# Substitutions in a nanobody against an archaeal DUF11 protein

The target was a DUF11 domain-containing protein from Archaea.

Target sequence: MYYIFTKRVAIRKETFKLKYSTDGVSEFKVLLHLKNNTNKPIKDITIIDVLPKLIQPRTNFGTLHPSGIERGDKGIRIMWKIPELVSGEERIISYEVDAQFKIIGDISLPKATVKYKNKNNRAIHISSNSAKVVSGIMVEESSPGDRPATKRR

Starting nanobody, numbered sequentially along the chain: EVQLQASGGGFVQPGGSLRLSCAASGATYIFSRMGWFRQAPGKEREFVSAIITGGGTTHYYADSVKGRFTISRDNSKNTVYLQMNSLRAEDTATYYCAWTRFWFRRNKYDYWGQGTQVTVSS

This is the structural model for those sequences.
């Protein structure tokens, strides 16, 4: 069960590995699933996702392009705005990232956050689940098994 | 993935000016760092200037060029420029542009251009 079917507004965050490279960088897709499981519309929706420095977003966003992208001392903040989601409607936001792994392991991604106005015009804040990107610990780039020793330059 | 084309080099008298260009193609990242490096024959390659691309206007300069060189960018053309003024004989070198997807990295660039020659001579 990857997201809930309760009568609430919910956001789920998922990551999928796309490919590896030879320099310790792996490509992932991030998906944010926002669903309005209430019987009323929600409005003035702002979605924020934050990436640590070791994770760099690419320009190929899915169906919804960000309204803003900012870099700071601790990483990158991405903002999307949606005017409205009617009852039962969902929105899927996707983007691709490069993750720099220095050692075998994972890099934690902060929860995505959403602010919206409910039927009473009150501001509500919700968060996604936690997510992470995982090195391909046994891949040819990070595992020495089939990597020839002669590639030195 | 990313290809860099440096241009604008040439021959110039001391005190003259040149403008180098570096066009990037294939870049699919929101933020990146582009830098200029130079190498004279028999010497190690040295840092000249860098700029973070994609947002904001953060610039860096080596002390030897500060006040004489200016780095800038044209986001619509995905191109950075190095305006070199008050050129001196010691500025003679092959100038290379370089690019990295990790805008915070100062010491490692992912892709390098072929270089363009700058010769400052009477």
């Amino acid at each position: 069960m990857y997201y809930i079917f309760t009568k609430r507004v919910a956001i789920r965050k998922e990551t999928f590995k796309l490919k590896y490279s030879t320099d310790g960088v792996s490509e992932f897709k991030v998906l944010l699933h926002l669903k309005n499981n209430t019987n009323k519309p929600i409005k003035d929706i702002t979605i924020i996702d934050v990436l640590p420095k070791l994770i760099q977003p690419r320009t190929n966003f899915g169906t919804l392009h960000p309204s803003g992208i900012e870099r700071g001392d601790k990483g990158i903040r991405i903002m999307w705005k949606i005017p409205e989601l009617v009852s039962g409607e969902e929105r899927i936001i996707s983007y691709e990232v490069d993750a720099q792994f220095k050692i075998i392991g994972d890099i934690s991604l902060p929860k995505a956050t959403v602010k919206y106005k409910n039927k009473n015009n009150r501001a509500i804040h919700i968060s996604s689940n936690s997510a992470k990107v995982v090195s391909g610990i046994m891949v040819e780039e990070s595992s020495p098994g089939d990597r020839p020793a002669t590639k030195r330059r | 993935e990313v290809q860099l084309q440096a241009s604008g080099g040439g021959f110039v008298q001391p005190g003259g000016s040149l403008r180098l260009s570096c066009a990037a193609s294939g870049a699919t990242y929101i933020f990146s760092r582009m830098g200029w490096f130079r190498q004279a024959p028999g010497k190690e390659r040295e840092f000249v200037s860098a700029i973070i691309t994609g947002g904001g206007t953060t610039h860096y300069y080596a002390d030897s060029v500060k006040g004489r060189f200016t780095i800038s960018r044209d986001n619509s053309k995905n191109t950075v420029y190095l305006q070199m003024n008050s050129l001196r004989a010691e500025d003679t070198a092959t100038y290379y542009c370089a690019w990295t997807r990790f805008w915070f990295r100062r010491n490692k660039y992912d892709y390098w251009g072929q270089g363009t020659q700058v010769t400052v001579s009477s």

All structures and outcomes described here were computed, and none was measured in an experiment.

## 1. W103F

The first variant carried W103F in CDR3, where the tryptophan had hydrogen-bonded to target Q56 and rested against R71. By the model, it was about as likely to bind as the starting design, which remained the incumbent.

F103 lost the hydrogen bond but touched target Q56, R71 and I76. The pose shifted, and the backbone of binder G54 gained a hydrogen bond to R71, so gains and losses may have cancelled.

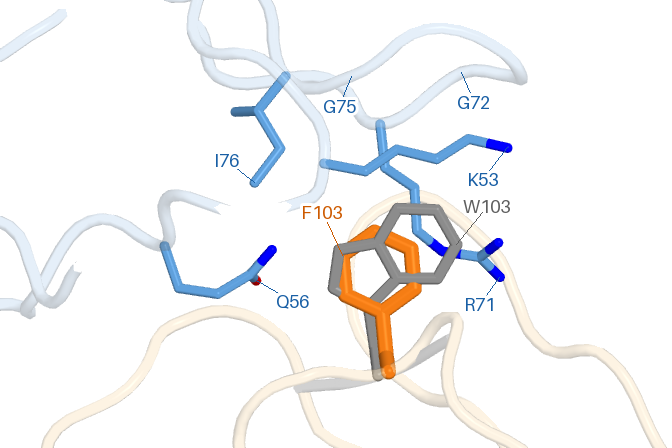
W103F is shown with the old side chain in gray, the new one in orange, and target residues, including Q56, R71 and I76, in blue. These views use one predicted model apiece and draw its polar contacts as dashes; a bond that most other predictions lack is treated as absent in the text.

## 2. I30L, I52Y, F102S, F104L

These substitutions spanned all three CDRs. Binder I30 had lain against target P57, R58, T59 and I69, I52 against R71, F102 against V25, Q56 and Q100, and F104 against K53 and L54.

The model judged this variant less likely to bind, and it was dropped. No reliable pose emerged. Exchanging the F102 ring for a small serine plausibly cost packing, but the other substitutions could also have contributed.

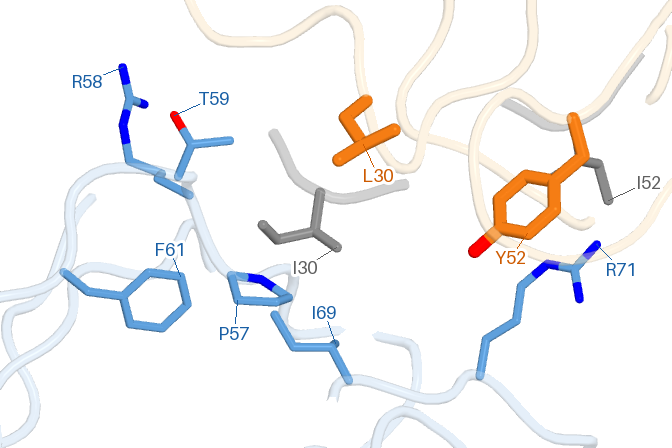
I30L and I52Y are laid onto the incumbent's pose near target P57, T59, I69 and R71.

## 3. I52K

I52K put a lysine in CDR2, where isoleucine had touched target R71. The predicted likelihood of binding hardly moved, and the incumbent stayed. A positive charge near arginine might have been expected to hurt, but the pose was too uncertain to explain why it did not.

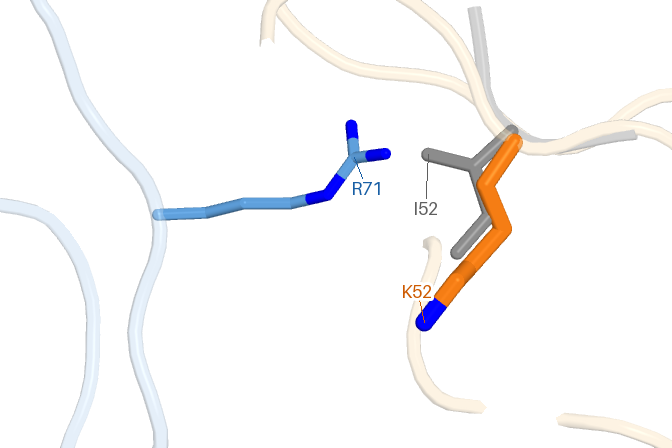
I52K appears beside target R71.

## 4. A27V, T58E, F104W

Binder A27 in CDR1 had no consistent contact with the target. Binder T58 in CDR2 had hydrogen-bonded to target R71, while F104 in CDR3 had leaned on K53 and L54. With these substitutions the nanobody was more likely to bind, by the model, and it became the incumbent.

E58 formed a salt bridge with target R71. W104 kept the earlier packing and added a hydrogen bond to the backbone of target K53, which an indole NH can donate and a phenyl ring cannot. V27 made no lasting contact, and binder W103 lost its hydrogen bond to Q56. The charge pair and the larger ring were both plausible sources of the gain, though neither was tested alone.

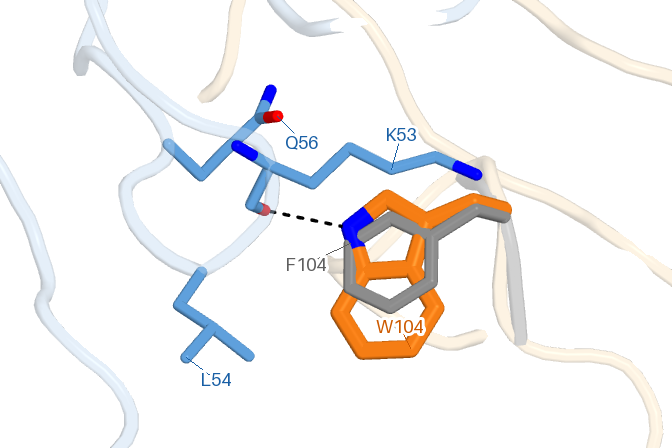
F104W is shown with target K53, L54 and Q56.

## 5. Y29S, F31Y, I52V, W103F

Binder Y29 had packed against and hydrogen-bonded to target R58 and D98. F31 had contacted target I69, R71 and I76, with a backbone hydrogen bond to Q56. I52 had only grazed target R71, and W103 had touched K53 and R71. Binding became more likely in the model, and all four substitutions were carried forward.

Y31 kept the ring's packing and hydrogen-bonded to the backbone of target I69. S29 made only light contacts, V52 still grazed R71, and F103 rested on it. Elsewhere, binder F102 gained target A99, W104 exchanged K53 for I55 and Q56, and T28 lost its hydrogen bond to target R58. Removing bulk may have let CDR3 settle differently, but no single substitution could be credited.

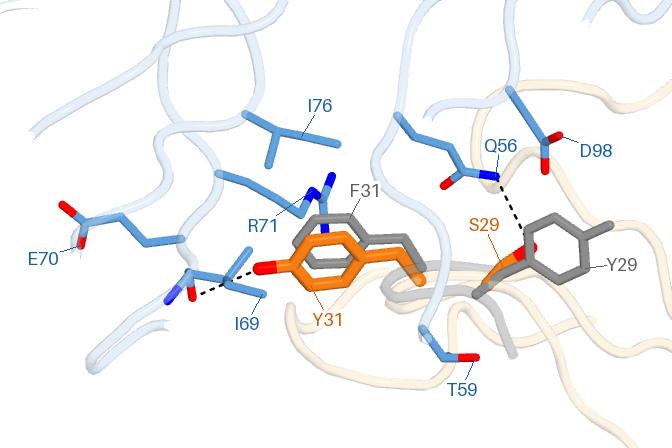
F31Y and Y29S are shown near target Q56, I69, R71 and D98, with the old binder laid onto the new pose.

## 6. E58D, R101I, F102T, K108H

Binder E58 had paired with target R71. In CDR3, R101 had touched target V25 and D98, with a backbone hydrogen bond to Q56. F102 had covered target V25, Q56, D98, A99 and Q100, and K108 had brushed D23.

This variant was far less likely to bind, according to the model, and was discarded. It could not be placed reliably. Shortening the neighbouring side chains at 101 and 102 probably removed much of the packing around target V25.

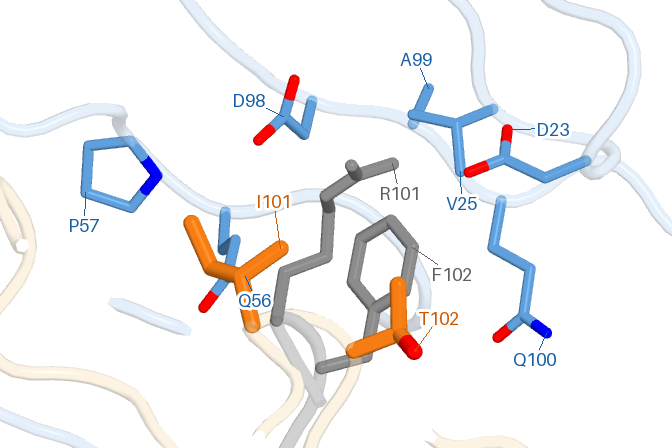
F102T and R101I are laid onto the incumbent's pose beside target V25, Q56 and D98.

## 7. F102T

F102T was next made alone, replacing the ring that lay across target V25, Q56 and D98 through Q100. The modelled chance of binding fell steeply, so the incumbent kept F102.

Although no dependable pose resulted, this substitution was evidently enough for a large loss. A short, branched threonine probably could not span the surface that phenylalanine covered.

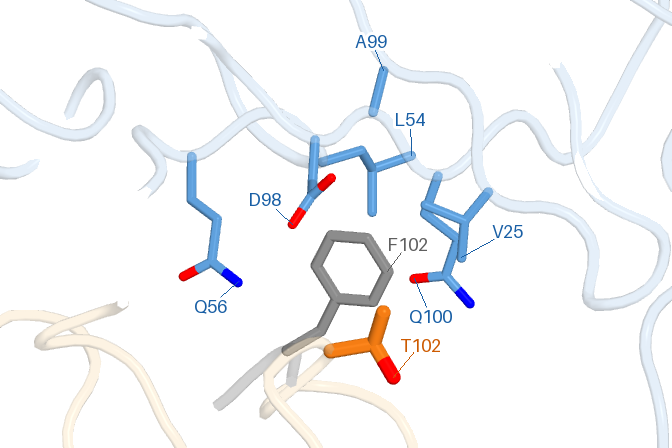
F102T is overlaid on the incumbent's pose among target V25, Q56, D98, A99 and Q100.

## 8. I30F, F103P, R106G

Binder I30 had nestled among target P57, R58, T59, F61 and I69. F103 had rested on target R71, and R106 had no regular partner. The model rated the variant much less likely to bind, and it was set aside.

Its pose was unresolved. Phenylalanine may have crowded the site at position 30, while proline and glycine could have altered the shape and flexibility of CDR3.

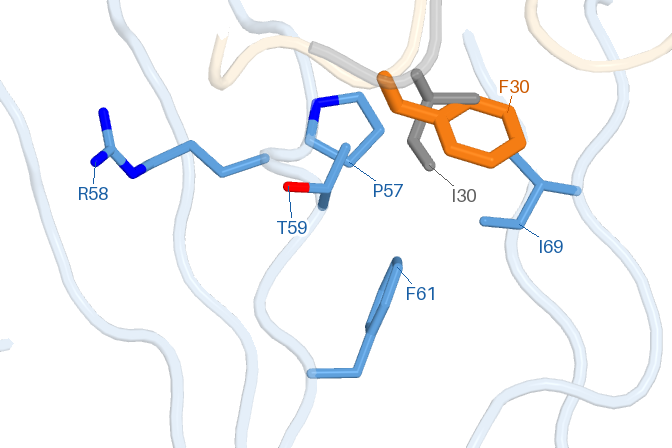
I30F is shown with target P57, R58, T59, F61 and I69.

## 9. V52S, F102H, F103N, N107F

Binder V52 had lightly touched target R71, F103 had packed against it, and F102 had occupied the patch around target V25. N107 had no stable contact. Binding was predicted to be far less likely, leaving the incumbent in place.

The new contacts could not be established. Replacing adjacent phenylalanines with more polar residues probably reduced the nonpolar surface that CDR3 could bury.

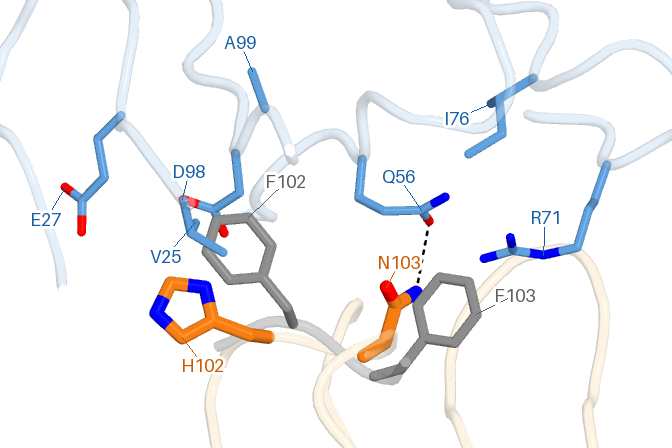
F102H and F103N appear with target V25, Q56, R71 and D98.

## 10. T100S

T100S removed a methyl group from a CDR3 residue that had made no persistent contact with the target. By the model, this variant was more likely to bind, and it took over as the incumbent.

S100 had no steady partner either, so its contacts did not explain the gain. An indirect effect on the loop's conformation was one possibility.

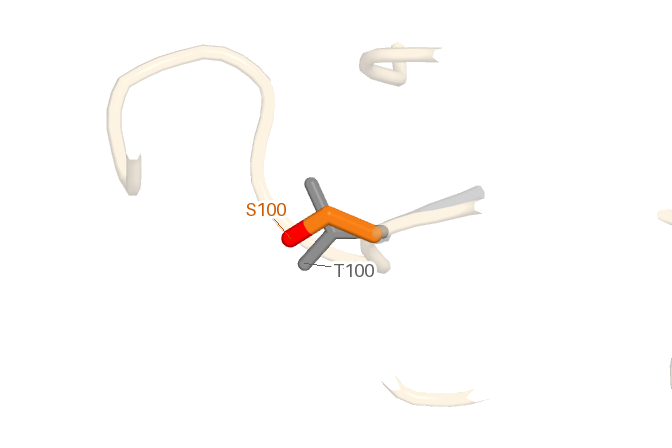
T100S is shown with no target residue close enough to be drawn.

## 11. Y31G

Y31G removed the CDR1 side chain that had lain against target I69, R71 and I76. The computed likelihood of binding dropped sharply, and Y31 was retained.

No trustworthy pose was obtained. Both phenylalanine and tyrosine had packed here, which suggested that the ring mattered, although glycine may also have loosened the loop.

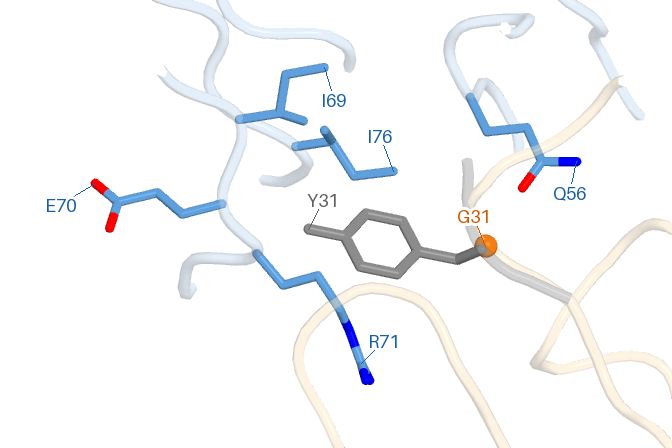
Y31G is laid onto the incumbent's pose near target I69, R71 and I76.

## 12. I30R

I30R replaced the isoleucine seated among target P57, R58, T59, F61 and I69. The model found the variant far less likely to bind, and the incumbent stood.

The complex was too uncertain to inspect. A long, charged side chain probably suited this largely nonpolar site poorly, especially beside the positive charge of target R58.

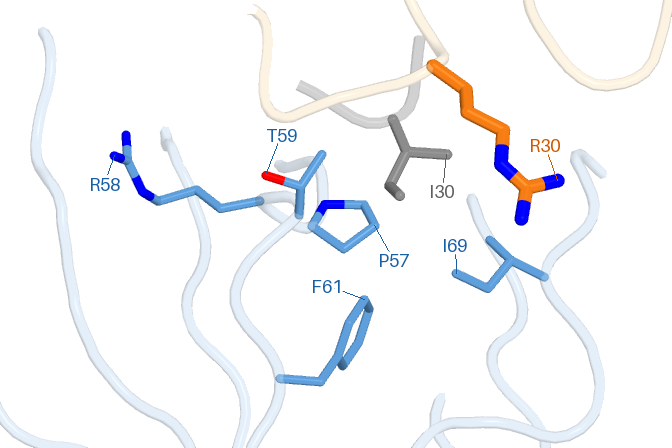
I30R is overlaid on the incumbent's pose with target P57, R58, T59, F61 and I69.

## 13. I30K, G56N, F102H

Binder I30 had filled the site beside target F61, G56 in CDR2 had skimmed R71, and F102 had covered the V25 patch. Together these substitutions made binding much less likely in the model, and none was kept.

With no firm pose, the cause could only be inferred. Lysine presumably shared arginine's drawback at position 30, and histidine may have been too polar at 102.

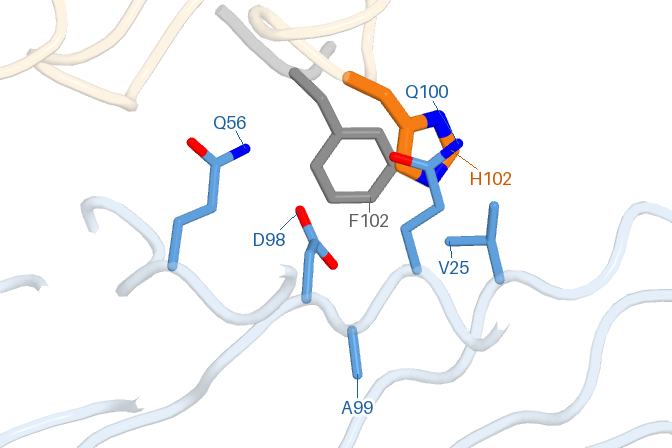
F102H is laid onto the incumbent's pose beside target V25, Q56 and Q100.

## 14. S29N, G55R, F102Y, K108Y

In the incumbent, S29 hydrogen-bonded to target Q56, G55 just reached R71, F102 lay on the V25 patch, and K108 formed a salt bridge with D23. The variant came out far less likely to bind, by the model, and was rejected.

Its placement was unreliable. K108Y removed a complementary charge, G55R put a like charge near target R71, and F102Y added a hydroxyl at a well-packed site. Any of these could have contributed.

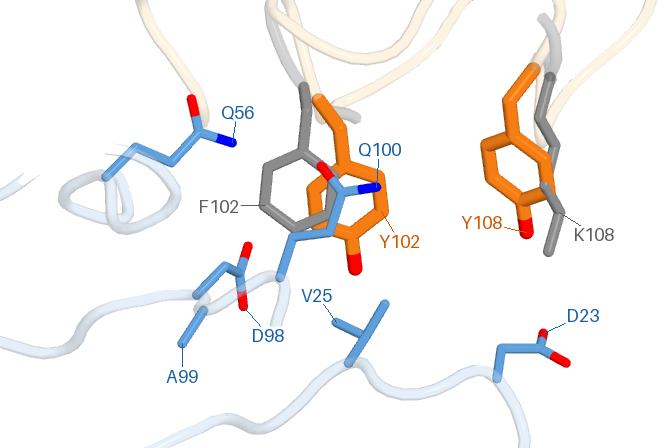
F102Y and K108Y are overlaid on the incumbent's pose near target D23, V25 and D98.

## 15. G55F

G55F added a large ring in CDR2, where glycine had made only glancing contact with target R71. Predicted binding became much less likely, so the glycine stayed.

There was no clear pose to interpret. The position may have lacked room for a ring, or needed a backbone conformation that glycine adopts easily.

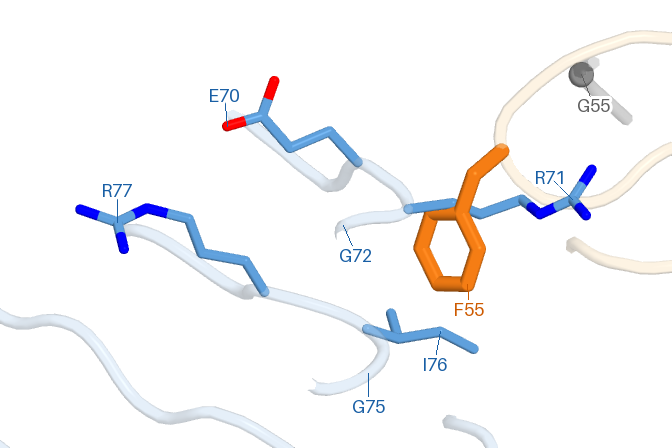
G55F is shown with target E70, R71, G72 and I76.

## 16. I30R, F102L, K108I

Binder I30 had sat beside target P57 and F61, F102 had covered the V25 patch, and K108 had paired with D23. By the model, this combination was far less likely to bind, and the incumbent was unchanged.

No pose could be assigned with confidence. Because I30R alone had caused a large loss, the result said little about leucine at 102 or isoleucine at 108.

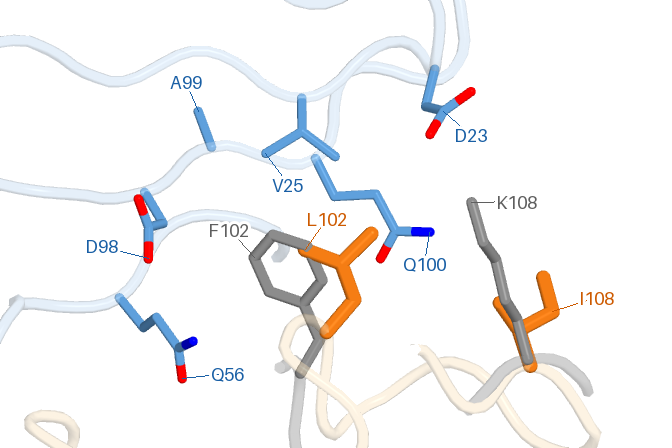
F102L and K108I are laid onto the incumbent's pose near target D23, V25 and Q56.

## The final design and what the predictions favored

The best design was variant 10, carrying A27V, Y29S, F31Y, I52V, T58E, T100S, W103F and F104W. The model rated it far more likely to bind than the start, with moderate confidence in its interface.

Final sequence: EVQLQASGGGFVQPGGSLRLSCAASGVTSIYSRMGWFRQAPGKEREFVSAIVTGGGTEHYYADSVKGRFTISRDNSKNTVYLQMNSLRAEDTATYYCAWSRFFWRRNKYDYWGQGTQVTVSS

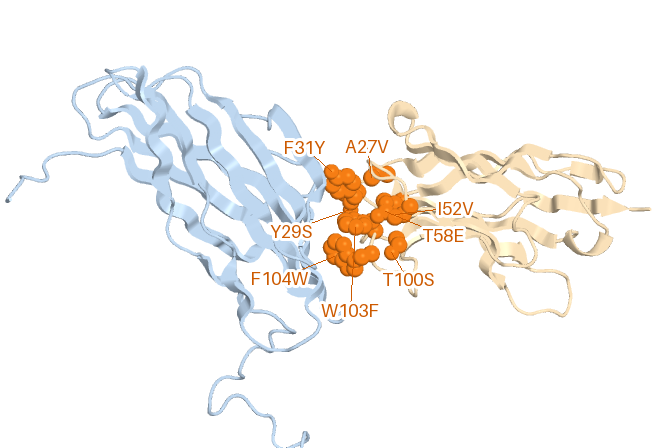
The final complex is shown with the target in pale blue, the binder in pale orange, and side chains that differ from the start as orange spheres.

The predictions most clearly favored isoleucine at binder position 30 against target P57, F61 and I69, an aromatic ring at 31 against I69, R71 and I76, and phenylalanine at 102 across V25, Q56 and D98 through Q100. A single substitution at each caused a large predicted loss.

Support was less direct for an acidic residue at binder position 58 facing target R71, lysine at 108 facing D23, and tryptophan at 104 lying along L54 to Q56 and hydrogen-bonding to Q100. Either phenylalanine or tryptophan served at 103. Hydrogen bonds from binder T28 to the backbone of target T59, and from S29 and R101 to target Q56, completed the modelled interface.

The predictions argued against positive charge at 30, loss of the ring at 31, a small polar residue at 102, and bulk in place of glycine at 55.